An arginine, with a long aliphatic stem and a positively charged tip, stands out from a largely nonpolar patch of strands and loops on bL21, a protein of the bacterial large ribosomal subunit. This patch is the site for a helical minibinder of 75 residues. All structures and binding outcomes here are computed, not measured.

Target sequence: MFAIVKTGGKQYRVEPGLKLRVEKLAAEPGSQVELPVLLLGGEGTRVGTPFVEGAKVVAEVLAHGRGKKITISKFKAKVQYRRKKGHRQPYTEILIKEIQG

Starting binder: GPSAEAIEEIEKALAEEFEEVEKEPSEDAKERVTDRVYEIVDEGKSDLSEEKIEQIIETANDILDVLIEDAQEQQ

The predicted pose of the binder on its target:
């Protein structure tokens, strides 16, 4: 069984035990969150319209972080140095615990 | 009611389409899904709002993005 969940305007295929990075969540590391389900698949298919009623994915928040810094070419290094830092996308790492539904 | 029947028929039709996409990804899957949703709505003379129909189609497209990407990586 797998699910497709939506969080932070993005969608992800997940299954129990998967660890992945998603758009930053407000929840603290060590807490659990519930993600809405667009699709339940594997041994039959349930389709959200827009979400699958009665379904949710339970995940544990492991950590927050920021993605890889984008390096400006050496020809433009001082421009980034003055004003525009490299963008690092905030993320939350989660562990998928359970698919309910 | 007529809306609940249309939603149920849409779910069944989309479930079949998504299962087929998982087996064999198709570039025209989004167009097929959109056409099928409107076909069901039109045939059922449903009272689904345009906003609800758009939500269903948007969700289907989000699902297809994931399914097509996954299927292509496995091939």
């Amino acid at each position: 069984m797998f699910a497709i969940v939506k969080t932070g305007g993005k969608q992800y295929r997940v299954e129990p035990g998967l660890k992945l990075r998603v758009e930053k969540l407000a929840a603290e590391p060590g807490s659990q969150v519930e993600l809405p389900v667009l699709l339940l698949g594997g041994e039959g298919t349930r389709v959200g319209t827009p979400f699958v009623e009665g379904a949710k994915v339970v995940a544990e928040v492991l950590a927050h972080g920021r993605g890889k810094k984008i390096t400006i070419s050496k020809f433009k290094a001082k421009v980034q140095y003055r004003r525009k830092k490299g963008h690092r996308q905030p993320y939350t790492e989660i562990l998928i615990k359970e698919i309910q539904g | 009611g007529p809306s609940a029947e249309a939603i149920e028929e849409i779910e069944k039709a989309l479930a079949e389409e998504f299962e087929e996409v998982e087996k064999e990804p198709s570039e025209d899957a989004k167009e097929r899904v959109t056409d099928r949703v409107y076909e069901i709505v039109d045939e059922g003379k449903s009272d689904l709002s345009e906003e609800k129909i758009e939500q269903i189609i948007e969700t289907a497209n989000d699902i297809l993005d994931v399914l097509i990407e996954d299927a292509q990586e496995q091939q």

At the start, binder helix 1 lies along target Thr45, Val47 and Thr49, while helix 3 runs from target Pro50 across Leu38, Leu39 and Ile4 to that arginine, Arg13. Each trial makes one change to the parent, the best design up to that point.

Trial 1, E11A, gives a poorer predicted binder. In helix 1, Glu11 forms a salt bridge with target Arg46, hydrogen-bonds to the backbone of target Val47 and rests against that valine. Alanine only grazes Val47, so the loss of reach and polar bonding probably explains the setback.

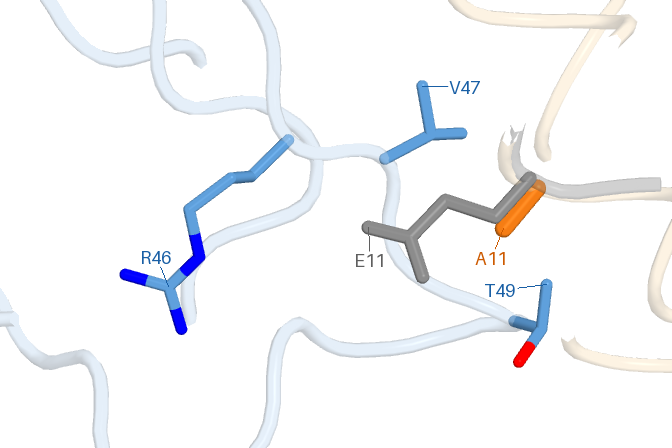
E11A near target Arg46, Val47 and Thr49, with the old side chain in gray, the new one in orange and target residues in blue. Only one of the repeated predictions is pictured each time, with dashes for its possible hydrogen bonds; the text counts only contacts that most of the models share.

Trial 2, I63Y, is predicted to bind far more weakly. Ile63, in helix 3, nestles against target Leu38 and Leu39, and with tyrosine the calculation finds no reliable placement for the binder. A large ring with a polar tip may not fit against this leucine pair.

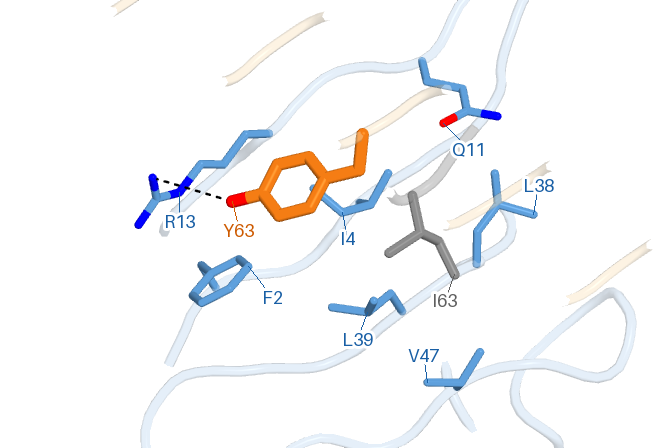
I63Y among target Ile4, Leu38, Leu39 and Val47.

In trial 3, A15Y is disfavored by the calculation. Both residues touch target Thr45 from helix 1, but with tyrosine, binder Glu19 loses its hydrogen bond and packing with Thr45, and binder Phe18 leaves target Leu39. Helix 3 gains contacts, including a salt bridge from Glu58 to target Lys6, yet the ring seems to crowd out its own neighbors.

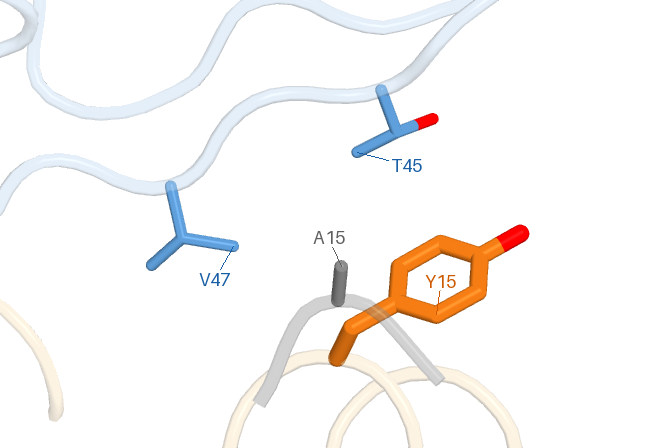
A15Y beside target Thr45 and Val47.

Trial 4, L14I, is predicted to be strongly deleterious. This helix 1 position still contacts target Val47, but binder Ile7, Glu11 and Glu19 lose interactions with target Thr49, Arg46 and Thr45, respectively. Isoleucine branches close to the backbone, which may shift how the helix sits, although the contacts hardly account for so large an effect.

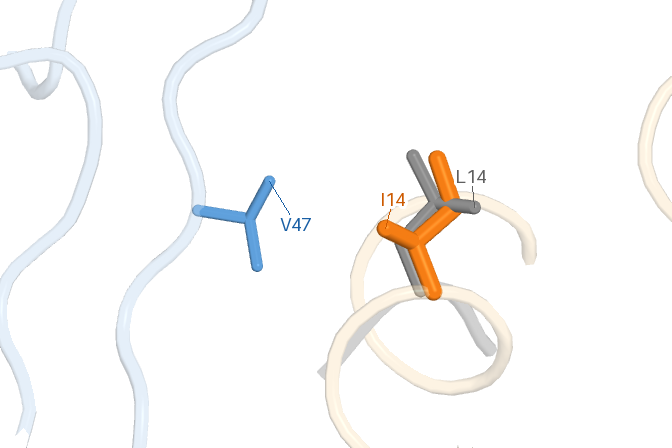
L14I next to target Val47.

I56S, in trial 5, makes a poorer predicted binder. Ile56 of helix 3 leans on target Thr49, which serine scarcely reaches. Binder Ile7 also leaves Thr49, and binder Glu11 trades its bonds to target Arg46 and Val47 for one to that threonine. Nonpolar bulk appears useful for covering Thr49.

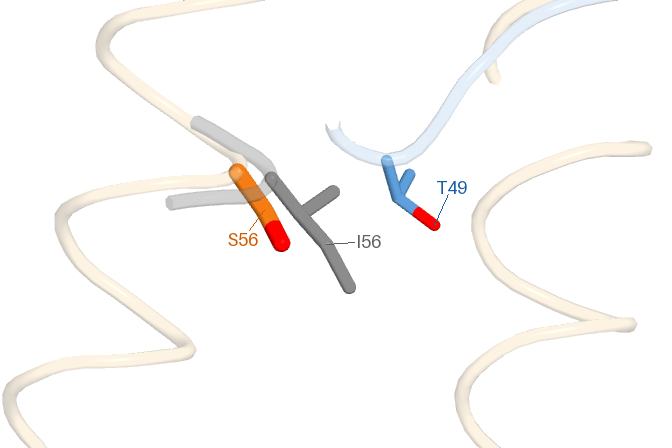
I56S next to target Thr49.

In trial 6, E11L is predicted to bind much more weakly. Leucine lies against target Val47 and Thr49 but cannot make the glutamate's salt bridge or hydrogen bond. Binder Ile7 and Ile56 lose touch with Thr49, and binder Asp62 loses its salt bridge to target Lys6. Taken with the alanine result, this suggests that nonpolar packing cannot replace a long polar side chain here.

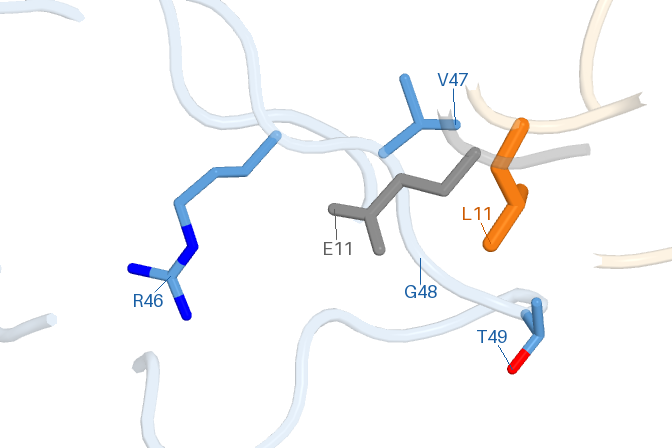
E11L with target Arg46, Val47, Gly48 and Thr49.

Trial 7, I63G, is heavily disfavored by the calculation, which again yields no dependable bound arrangement. Glycine removes the side chain that meets target Leu38 and Leu39, and it tends to loosen helices. With tyrosine also faring badly, the position seems to need a medium-sized hydrophobic group.

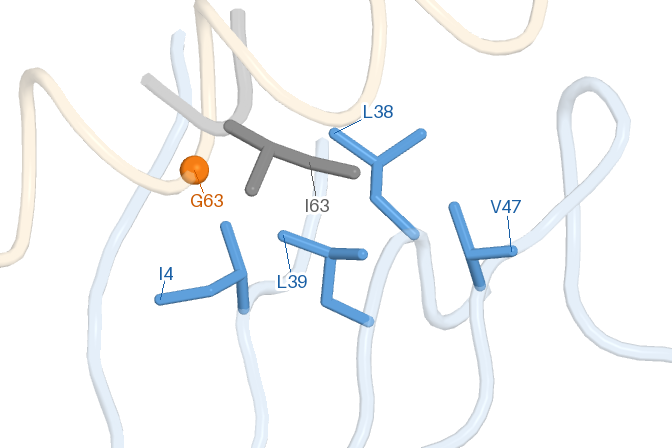
I63G among target Ile4, Leu38, Leu39 and Val47.

Trial 8, E16K, is predicted to be neutral. Neither residue at this helix 1 position keeps a lasting contact with the target, which is probably why reversing the charge matters so little.

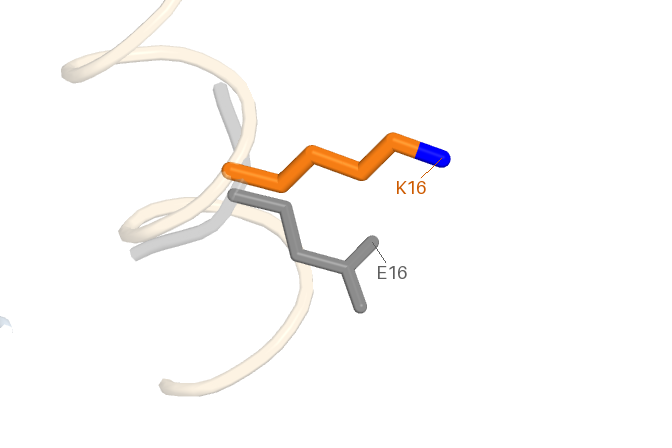
E16K, with no target residue near enough to show.

In trial 9, E73A leaves predicted binding about the same. The position, near the end of helix 3, is out of steady contact before and after. A salt bridge appears between binder Glu58 and target Lys6 without evident benefit, and the starting design is still the parent.

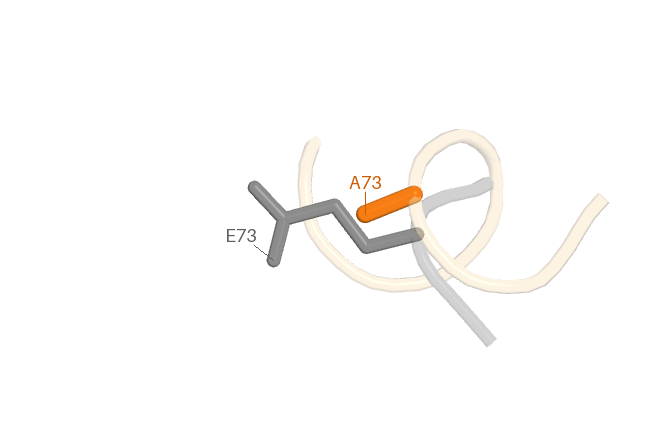
E73A, with no target residue in drawing range.

Trial 10, G44Q, produces a better predicted binder. Neither residue at this helix 2 position engages the target, but the interface rearranges. Binder Glu11 gives up its salt bridge to target Arg46 and its hydrogen bond to Val47, and instead bonds to and rests on target Thr49, which binder Ile7 leaves. Binder Glu22 gains a hydrogen bond to the backbone of target Gly42. Glutamine suits a helix better than glycine does, so the effect may come through a steadier fold. The parent now carries G44Q.

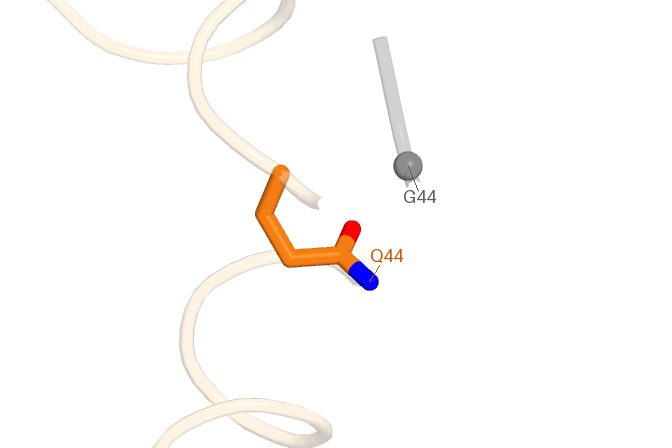
G44Q, with the old binder overlaid on the new pose and no target residue close enough to draw.

D62S, in trial 11, is neutral in the calculation. In this parent, Asp62 of helix 3 lies against target Gln11 without its earlier salt bridge to target Lys6. Serine keeps the Gln11 contact, so the charge looks dispensable.

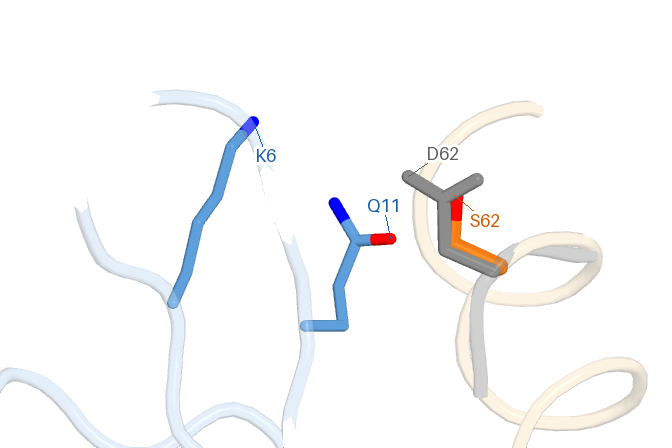
D62S near target Lys6 and Gln11.

In trial 12, E11K is predicted to bind about as tightly as the parent. Lysine keeps the packing against target Thr49 but not the hydrogen bond. Binder Glu22 loses its bonds to target Gly42 and Thr45, while binder Glu19 picks up Thr45 and binder Leu67 reaches target Leu39. With the Arg46 salt bridge already gone, a long side chain of either charge appears to serve.

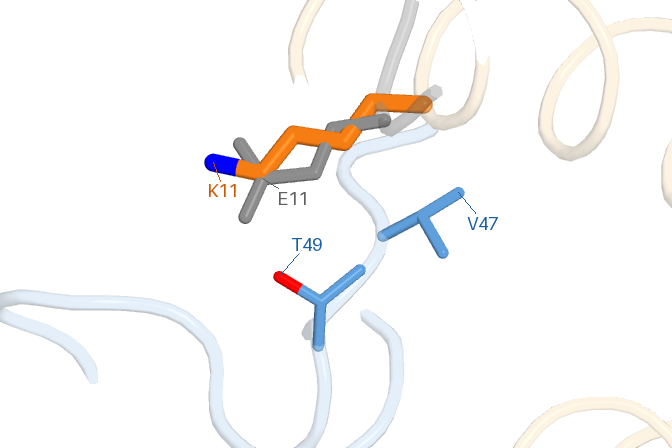
E11K beside target Val47 and Thr49.

Trial 13, D70H, is predicted to bind more tightly. Asp70, late in helix 3, both touches target Arg13 and forms a salt bridge with it, whereas histidine keeps only the packing. Its ring may offer the arginine a broader surface and cost less to strip of water than a carboxylate does. D70H joins G44Q in the parent.

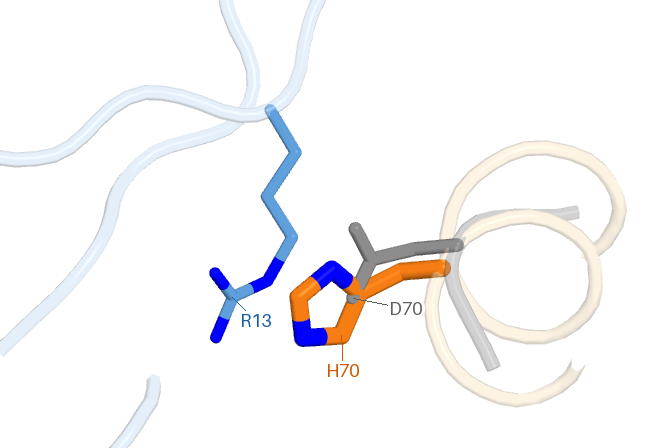
D70H against target Arg13.

Trial 14, H70E, is predicted to be deleterious. Glutamate still lies against target Arg13 but forms no salt bridge. Both acids now trail histidine, which suggests that ring packing is worth more here than an opposite charge.

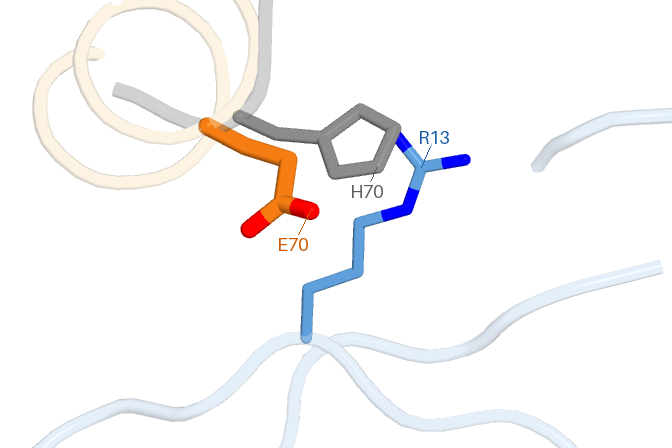
H70E against target Arg13.

In trial 15, K52Q makes no appreciable difference to predicted binding. Lys52, early in helix 3, hydrogen-bonds to the backbone of target Thr49, while glutamine holds no stable contact. This peripheral bond apparently adds little, perhaps because water can replace it.

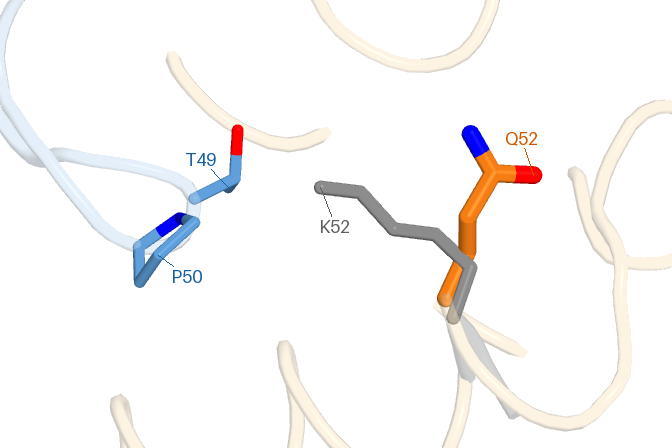
K52Q near target Thr49 and Pro50.

F18L, in trial 16, is predicted to be neutral. From helix 1, leucine meets target Leu39 and Val47 just as phenylalanine does, though binder Leu14 slips off Val47. Hydrophobic cover seems sufficient here without an aromatic ring, and the parent keeps Phe18.

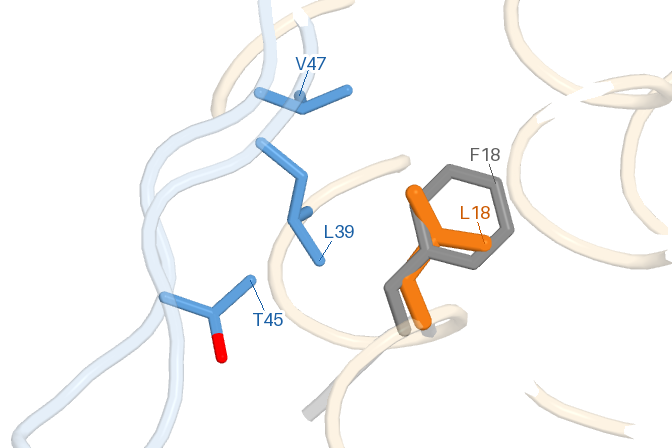
F18L with target Leu39, Thr45 and Val47.

Trial 17, T59L, is disfavored by the calculation. Leucine retains the threonine's contacts with target Leu38 and Pro50, but along helix 3, Gln55 loses Pro50 and Ile63 loses target Leu39. Binder Glu19 gains a hydrogen bond to the backbone of target Thr45, which does not compensate. The larger side chain may prop helix 3 away from the surface.

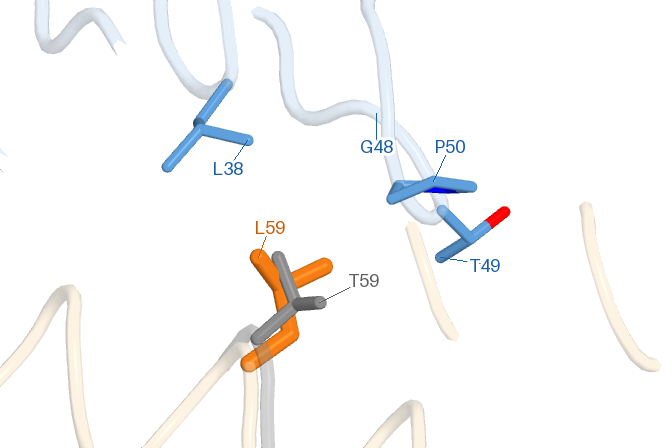
T59L near target Leu38, Thr49 and Pro50.

In trial 18, V66T is predicted to bind about as well as the parent. Threonine, similar in shape to valine, keeps this helix 3 position against target Ile4 and Arg13 but drops the contact with target Gln11. The partly polar surroundings seem to tolerate a hydroxyl, and the change is not carried forward.

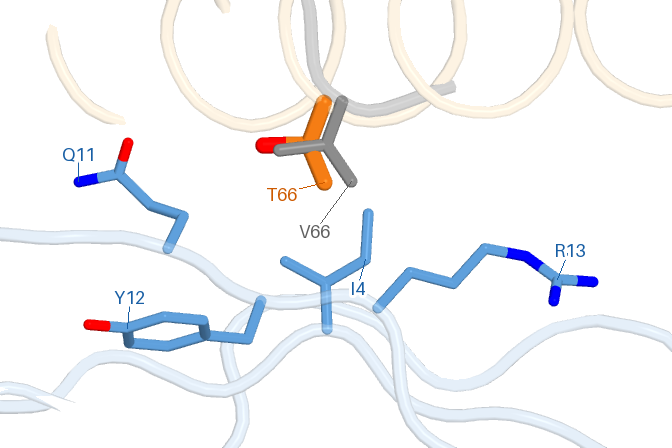
V66T among target Ile4, Gln11 and Arg13.

The best design overall combines G44Q and D70H. It is a far better predicted binder than the start, and its interface is modelled with confidence.

Final binder: GPSAEAIEEIEKALAEEFEEVEKEPSEDAKERVTDRVYEIVDEQKSDLSEEKIEQIIETANDILDVLIEHAQEQQ

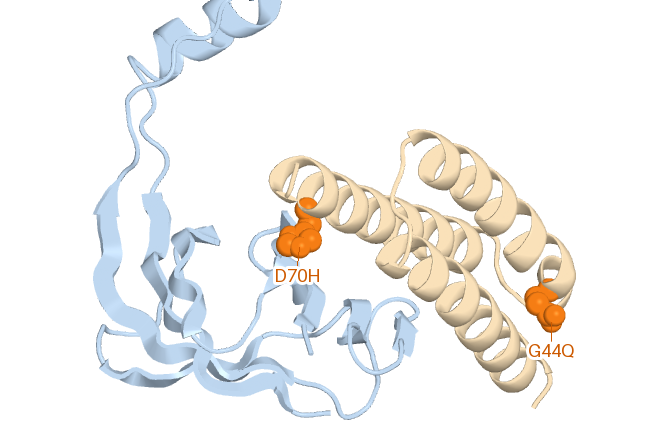
The final complex, with the target in pale blue, the binder in pale orange and the side chains that differ from the start as orange spheres.

For this target, the predictions favor a closely fitted hydrophobic center: binder Ile63 on target Leu38 and Leu39, Leu14 on target Val47, Ile56 on target Thr49, and phenylalanine or leucine at binder position 18 across target Leu39 and Val47. They favor keeping binder Ala15 and Thr59 compact, and they disfavor tyrosine or glycine at 63, isoleucine at 14 and serine at 56.

Around that center, the calculation prefers a long polar side chain at binder position 11 to alanine or leucine, and histidine at 70 to either acid against target Arg13. Valine or threonine serves at binder position 66, while 16, 52, 62 and 73 tolerate the changes tried. Away from the interface, glutamine is favored over glycine at binder position 44. Overall, the predictions reward side chains that fit this surface more consistently than they reward salt bridges.